# Minibinder design against glutamyl-tRNA amidotransferase

The target was glutamyl-tRNA amidotransferase from Alphaproteobacteria.

Target sequence: MKEKINKDLKDSMLNANKTMTMTLRLVMAAIKDREIIERGKKIDNPLDDSSIIEVLSKMVKQRVESAEIYKANGRVELAEKENEEIDIIRNYMPKQLSEEETVDAITQSIQSTNSSDIKDMGKIMSELKSNYSGQIDFSLAGKLVKEMLTEQKI

Starting binder: SVAARLMRRFIPFLRAKLARATGSPEHMRRVRLIALKHKVAFRRKLGAADRRGASPEELRRIFVRYKARVVRELREEREAERRRAAA

Predicted starting complex, target first:
């Protein structure tokens, strides 16, 4: 994964794609920063793909939040720039679950953990992180888990 | 509103399916989870469409689609229960 991102960075420079180049430079810098932290923990290997996906997921989350703020303030062109960077980063991430797919995943986790109460939310969120790292909007997932655990009466 | 009316109709539909369900405690738990999942998913989908100004026709299409999904998933769960009972 890191090698692909680095190759695409070099290709974007040759093609004079300024937005791609800037975005992939930030990605490579964030990966390097994470590698420095992992070396302090006696880990000599390059980051595995799941750790890289965590870095990318954080970068996407920050940009989604900025885009929402820009849109709310009428700064549509700035929101579109954030969205362009988001699209670039998402090319290296596994496919994102839709809201509907997220509800399905939560339902399966409620079943597998035999959960019935809001006190079980931590168990469910932990299982979702283990199974869907980088694929789920965990802010949305948290809201849905709470909703499902508090609305079991039909 | 049309959305509120459809939501009020969806709940009794789910209750009717739950009332007719029979089986093992595990089967009944799975049936209740299917109903809960679709209650939450339908409310969110219907609400989002309503906020976007969706026509009554579009809201009714969402309602029909979600009822069909409930029926399909309950049928699949009944079949899975039969396999569990046979094992």
């Amino acid at each position: 994964m890191k090698e692909k991102i680095n190759k695409d960075l070099k290709d974007s420079m040759l093609n004079a794609n300024k937005t791609m180049t800037m975005t992939l430079r930030l990605v490579m810098a964030a990966i390097k920063d994470r590698e420095i932290i992992e070396r302090g923990k006696k880990i000599d290997n390059p980051l595995d793909d799941s750790s890289i996906i965590e870095v990318l997921s954080k970068m996407v989350k920050q940009r989604v939040e900025s885009a929402e703020i820009y849109k709310a303030n009428g700064r549509v062109e700035l929101a579109e720039k954030e969205n362009e960077e988001i699209d670039i980063i998402r090319n290296y991430m596994p496919k994102q679950l839709s809201e509907e797919e997220t509800v399905d995943a939560i339902t399966q986790s409620i079943q597998s953990t035999n959960s019935s109460d809001i006190k079980d939310m931590g168990k469910i969120m932990s299982e979702l992180k283990s199974n869907y790292s980088g694929q789920i909007d965990f802010s949305l997932a948290g809201k849905l888990v709470k909703e499902m655990l508090t609305e079991q009466k039909i | 509103s049309v959305a509120a009316r459809l939501m009020r109709r969806f709940i009794p539909f789910l209750r009717a399916k739950l009332a007719r369900a029979t089986g093992s405690p595990e089967h009944m738990r799975r049936v209740r989870l299917i109903a809960l999942k679709h209650k939450v998913a339908f409310r969110r989908k219907l609400g989002a469409a309503d906020r976007r100004g969706a026509s009554p026709e579009e809201l009714r299409r969402i309602f029909v689609r979600y009822k069909a999904r409930v029926v399909r998933e309950l049928r699949e769960e009944r079949e899975a229960e039969r396999r569990r009972a046979a094992a």

All structures and shifts in binding were predicted by computation, and none was checked by measurement.

Step 1. Swapping in R29L/A35V/L36H was predicted to leave a far weaker binder. All three sites lay on binder helix 2, where R29 had hydrogen-bonded to target I110, Q111, N114 and S115, A35 had grazed target I154, and L36 had rested against target M148, E151 and Q152. Leucine cannot make arginine's side-chain hydrogen bonds, but the variant could not be placed reliably, so the cause stayed uncertain.

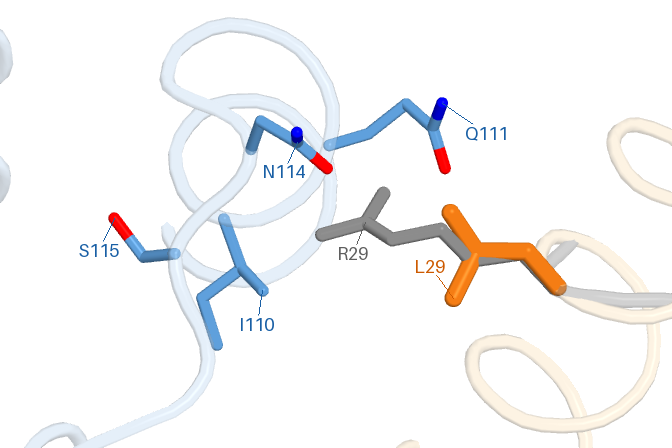
R29L overlaid on the earlier pose near target I110, Q111, N114 and S115, with the old side chain gray, the new one orange and target residues blue. Only one of the repeated predictions is pictured each time, with dashes for its possible hydrogen bonds; some don't hold up in repeat predictions, and the text doesn't count them.

Step 2. Once R29K/L36Q/A41K was in the starting sequence, predicted affinity was higher, and this became the current lead. On helix 2, A41 had only brushed target V103, whereas K41 lay against target E100 and V103 and formed a salt bridge with D104. K29 retained only the hydrogen bond to target N114, and Q36 stayed against target M148. The added charge pair plausibly helped, though no change was tested alone.

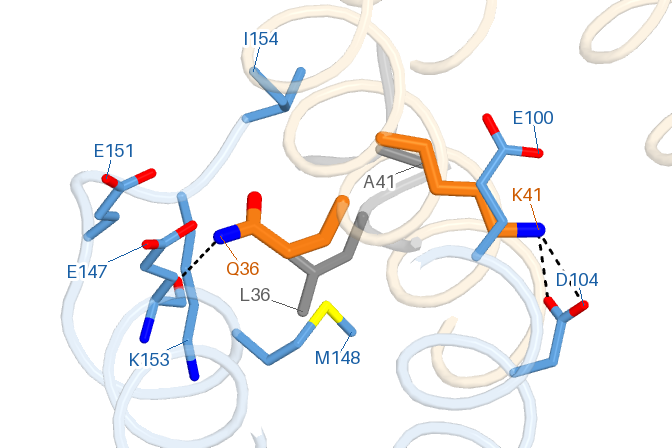
L36Q/A41K with target E100, D104, M148 and K153.

Step 3. Introduced into the current lead, L18V/R43Y/R44K was a predicted setback for binding. On helix 1, the shorter V18 scarcely reached target I154, which leucine had covered. On helix 2, Y43 gave up salt bridges to target E147 and E151, while K44 kept the bridge to target E147 but lost that to E99. Poorer pairing with this acidic patch probably contributed.

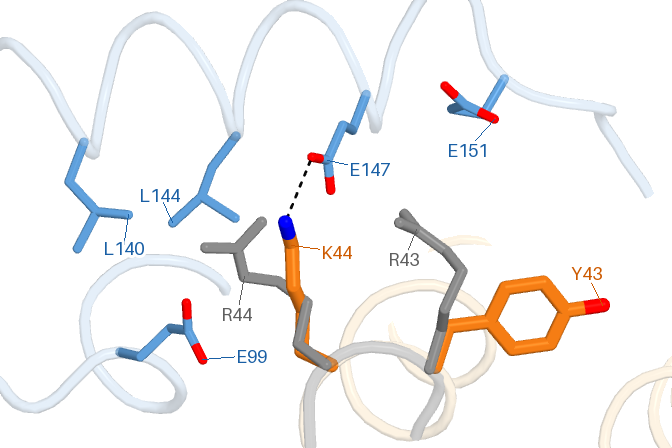
R43Y/R44K with target E99, L144, E147 and E151.

Step 4. The next change modeled was V31L/K39L/V64E, and it appeared to enhance binding, so the variant became the current lead. On helix 2, L39 traded lysine's hydrogen bond to the target Q152 backbone for packing against that residue, and stayed against target I154. Binder I11 also reached target Q152, and binder Q36 gained a hydrogen bond to the target I154 backbone. Binder positions 31 and 64 made no lasting target contact before or after, leaving a snugger fit around the target's tail as a likely but unproven explanation.

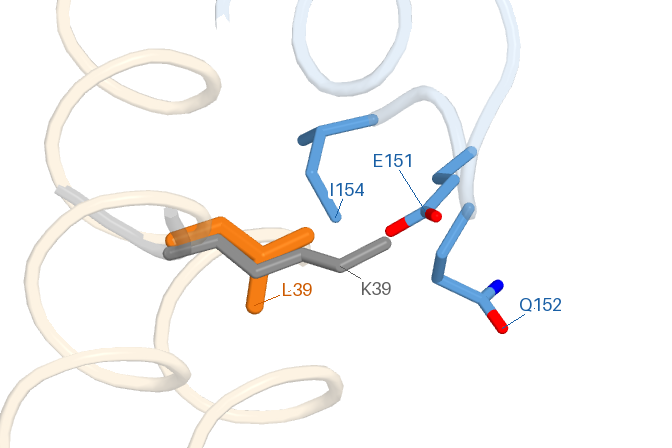
K39L with target E151, Q152 and I154.

Step 5. When K29W/K41L/R44Q was introduced, predicted binding weakened greatly. W29 lay against target I110 and Q111 instead of hydrogen-bonding to N114. L41 preserved the packing on target E100 and V103 but not the D104 salt bridge, and Q44 lost the bridges to target E99 and E147. Removing three positive charges from helix 2 probably suited this acidic surface poorly.

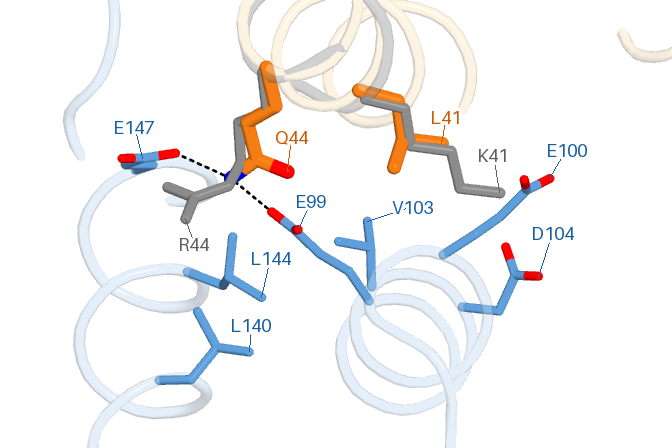
K41L/R44Q with target E99, E100, D104 and E147.

Step 6. Swapping in K29I/R32W/K37V left a much weaker binder in the prediction, with no dependable placement on the target. In the current lead, K37 on helix 2 paired with target D104 and lay against T107 and M148, while binder R32 only skimmed target I154. Isoleucine and valine could not replace the polar contacts of the two lysines, and tryptophan's bulk may also have interfered.

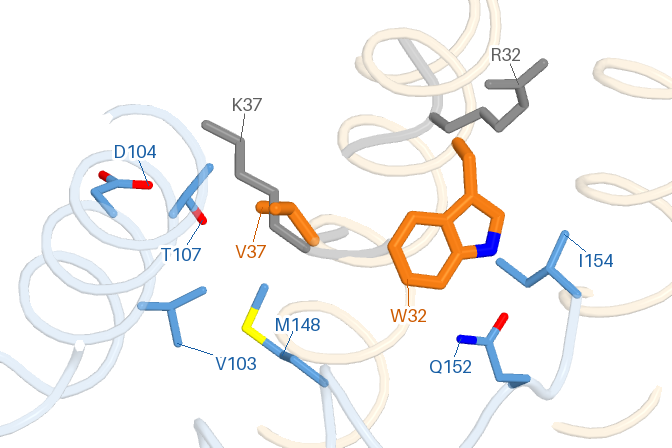
R32W/K37V with target D104, T107, M148 and I154.

Step 7. With K29R/L39K/Y66F in the sequence, computed affinity was about unchanged, and the current lead was kept. R29 regained hydrogen bonds to target I110, Q111 and S115, and K39 again bonded to the target Q152 backbone. On helix 3, F66 lacked the hydroxyl that had bonded to target E100. Gains and losses may have canceled, or each may have mattered little.

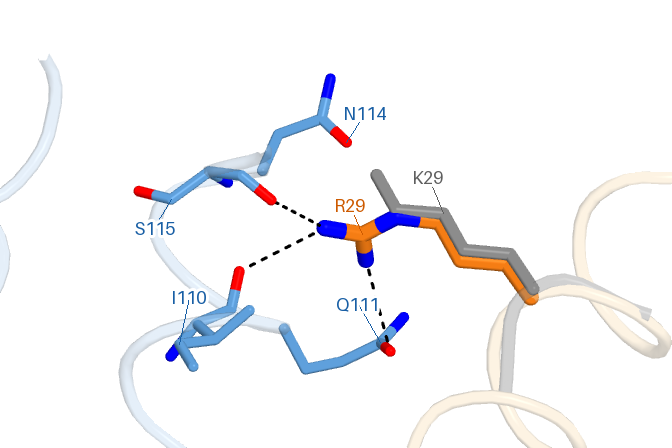
K29R with target I110, Q111, N114 and S115.

Step 8. Introduced into the current lead, L33E/L39R/K41Y was a major setback for predicted binding. No reliable complex emerged, so only the former contacts offered clues. L33 on helix 2 had nestled against target I110 and Q111, and L39 against target Q152 and I154. Placing charges beside those isoleucines could have been costly, as could losing the salt bridge from binder K41 to target D104.

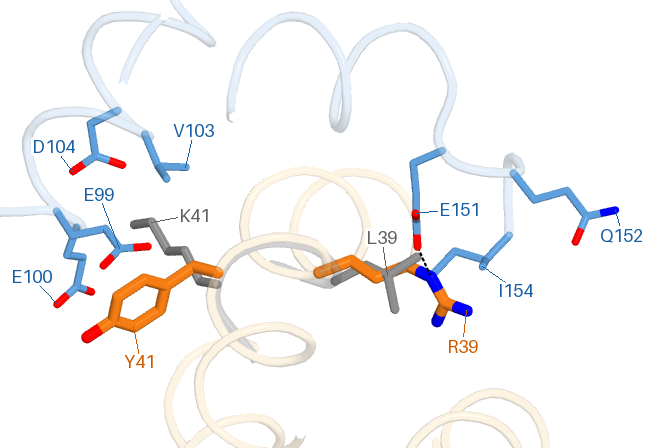
L39R/K41Y with target E100, D104, Q152 and I154.

Step 9. Modeled next was K29D/R43Y/R44W, which appeared to impair binding severely. The binder had no well-defined position on the target. Aromatic rings could not reproduce the salt bridges from R43 to target E151 or from R44 to target E99 and E147. Aspartate also shortened the side chain that had reached target N114 and reversed its charge. A poorer charge match was a reasonable inference.

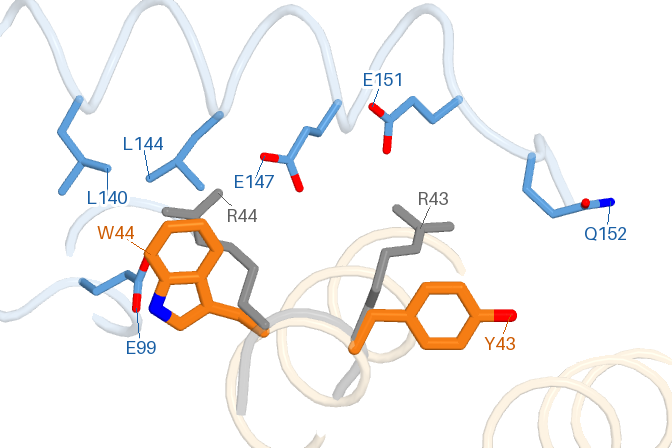
R43Y/R44W overlaid on the earlier pose near target E99, L144, E147 and E151.

Step 10. When I11L/K37E/L39F was introduced, binding was predicted to weaken sharply. L11 on helix 1 and F39 on helix 2 still met target Q152 and I154, although binder Q36 lost its hydrogen bond to the latter's backbone. E37 remained against target T107 but lost M148 and brought a negative charge close to D104. Turning a salt bridge into a repulsion seemed the likeliest cause.

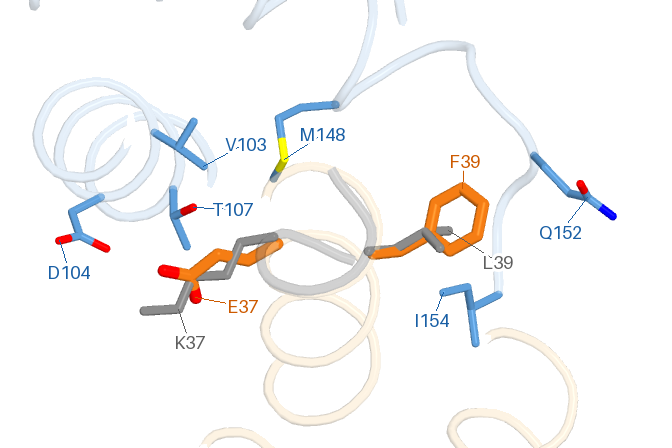
K37E/L39F with target D104, T107, Q152 and I154.

Step 11. Swapping in L39Q/V40R/Y66D gave a binder expected to be far weaker, and its bound arrangement was unresolved. V40 on helix 2 had fitted against target E147 and M148, where arginine may have been too long or too polar. D66 put an acid where tyrosine had hydrogen-bonded to target E100, and Q39 offered less nonpolar surface to target I154. Any of these could have contributed.

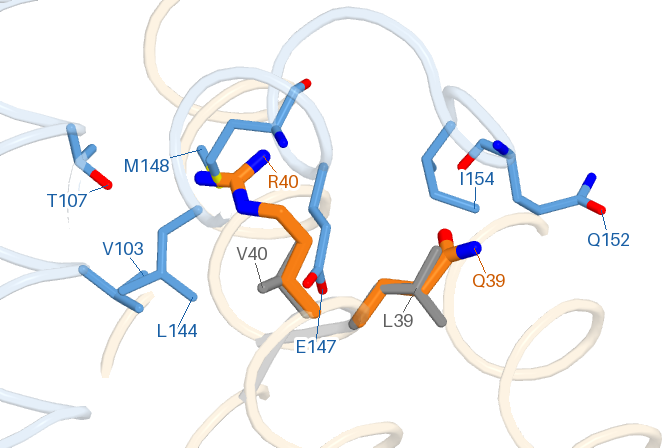
L39Q/V40R overlaid on the earlier pose near target E147, M148, Q152 and I154.

Step 12. Once L14D/K29R/V40L was in place, predicted affinity was lower. L40 extended valine's contacts to target V103 and L144, and R29 bonded to the target backbone at I110 and S115. On helix 1, however, D14 lost leucine's contact with target I154, and binder L18 came away from it too. Loosening this hydrophobic cluster may have outweighed the added contacts.

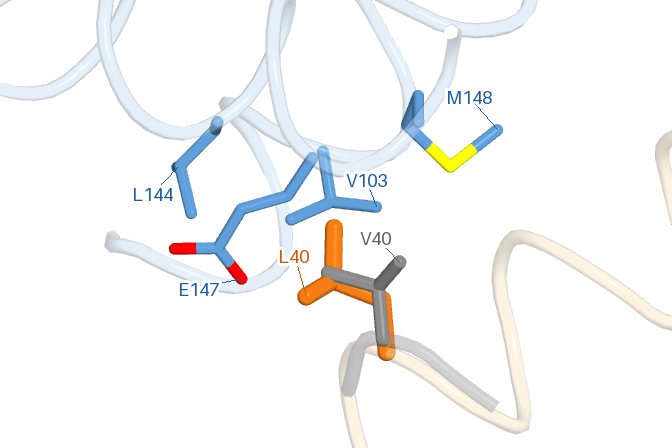
V40L with target V103, L144, E147 and M148.

Step 13. Introduced into the current lead, K41I/R61E/V71R was a setback for modeled binding. I41 still lay against target E100 and V103 but could not pair with D104. Binder positions 61 and 71, on helix 3, had no persistent target contact in either design. As in step 5, this suggested that the charge of K41 mattered beyond its packing, though indirect effects from helix 3 remained possible.

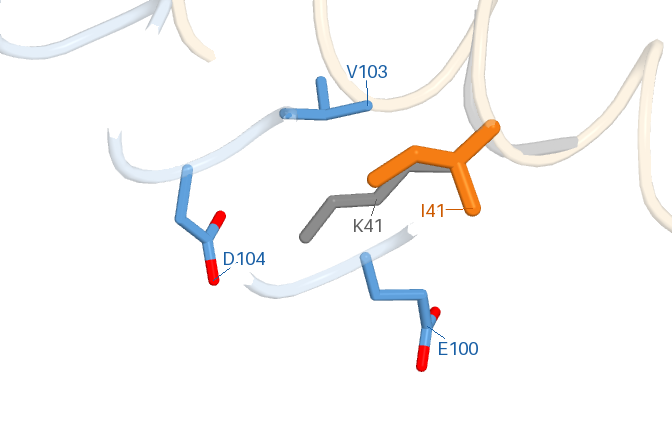
K41I with target E100, V103 and D104.

Step 14. The change modeled here was R30K/A35R/K37V, and it appeared to impair binding greatly. On helix 2, position 30 still only grazed target Q111, while R35 gained a salt bridge to target E151 and leaned on I154. V37 kept target T107 but lost D104 and M148, and binder L14 and L18 both lost target I154. The new salt bridge apparently could not offset these losses.

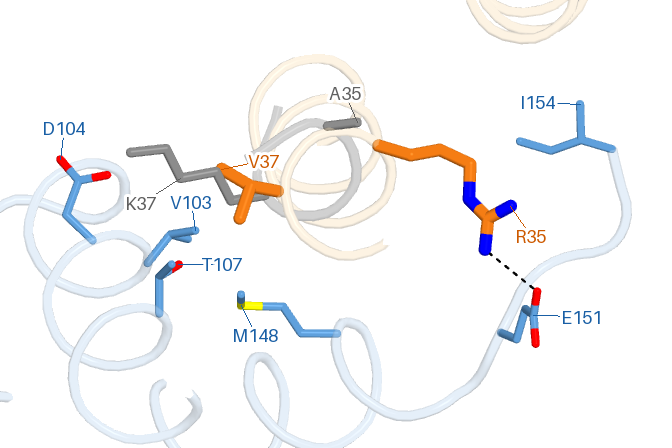
A35R/K37V with target D104, T107, E151 and I154.

Step 15. When L14V/L39R/V40K was introduced, computed binding fell steeply, and no trustworthy bound structure was obtained. The changes shortened one binder side chain that had touched target I154, gave another a charge, and put lysine where V40 had met target E147 and M148. Together with steps 8 and 11, this hinted that positive charge did not help everywhere, even on an acidic surface.

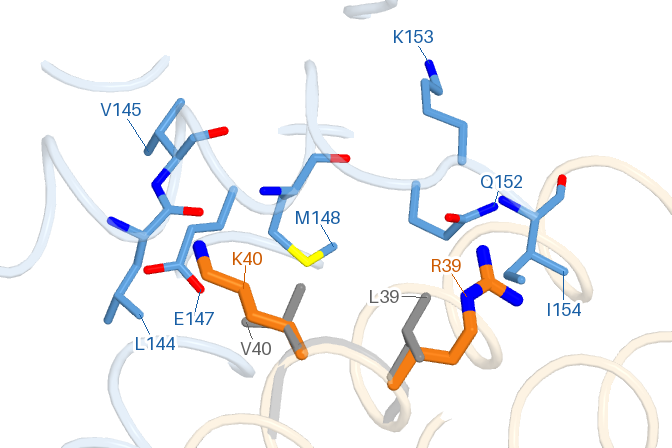
L39R/V40K overlaid on the earlier pose near target E147, M148, Q152 and I154.

The best design came from step 4 and carried R29K/V31L/L36Q/K39L/A41K/V64E. It was predicted to bind far better than the starting binder, with a well-defined modeled interface.

Final binder: SVAARLMRRFIPFLRAKLARATGSPEHMKRLRLIAQKHLVKFRRKLGAADRRGASPEELRRIFERYKARVVRELREEREAERRRAAA

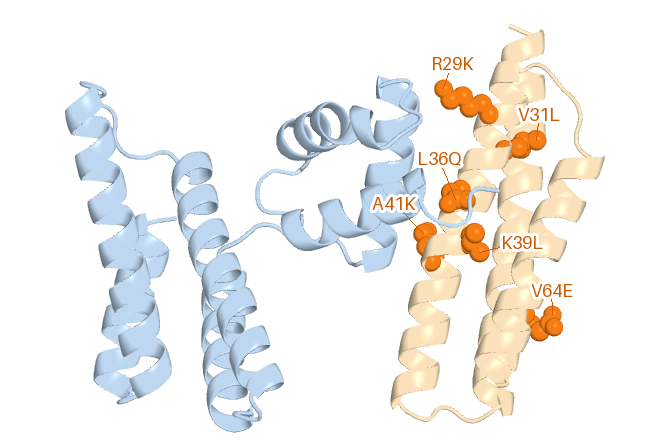
The final complex, with the target pale blue, the binder pale orange and side chains that differ from the start as orange spheres.

Because changes always came in groups, preferences at single positions were inferred. The predictions favored basic side chains on binder helix 2 facing the target's acids: K37 and K41 at target D104, R43 at target E151, and R44 at target E99 and E147. They also favored polar partners nearby, with lysine or arginine at binder position 29 beside target N114, Q36 bonding to the target backbone, and Y66 and R69 engaging target E100. Phenylalanine at position 66 was tolerated in one combination.

Elsewhere the predictions favored aliphatic binder residues: L33 against target I110, V40 against target M148, and I11, L14, L18 and L39 around target I154, although lysine also served at position 39. They disfavored designs that removed the positive charge at binder positions 29, 37, 41, 43 or 44, placed a charge at 14, 33 or 40, or added contacts at the expense of the cluster around the target's tail.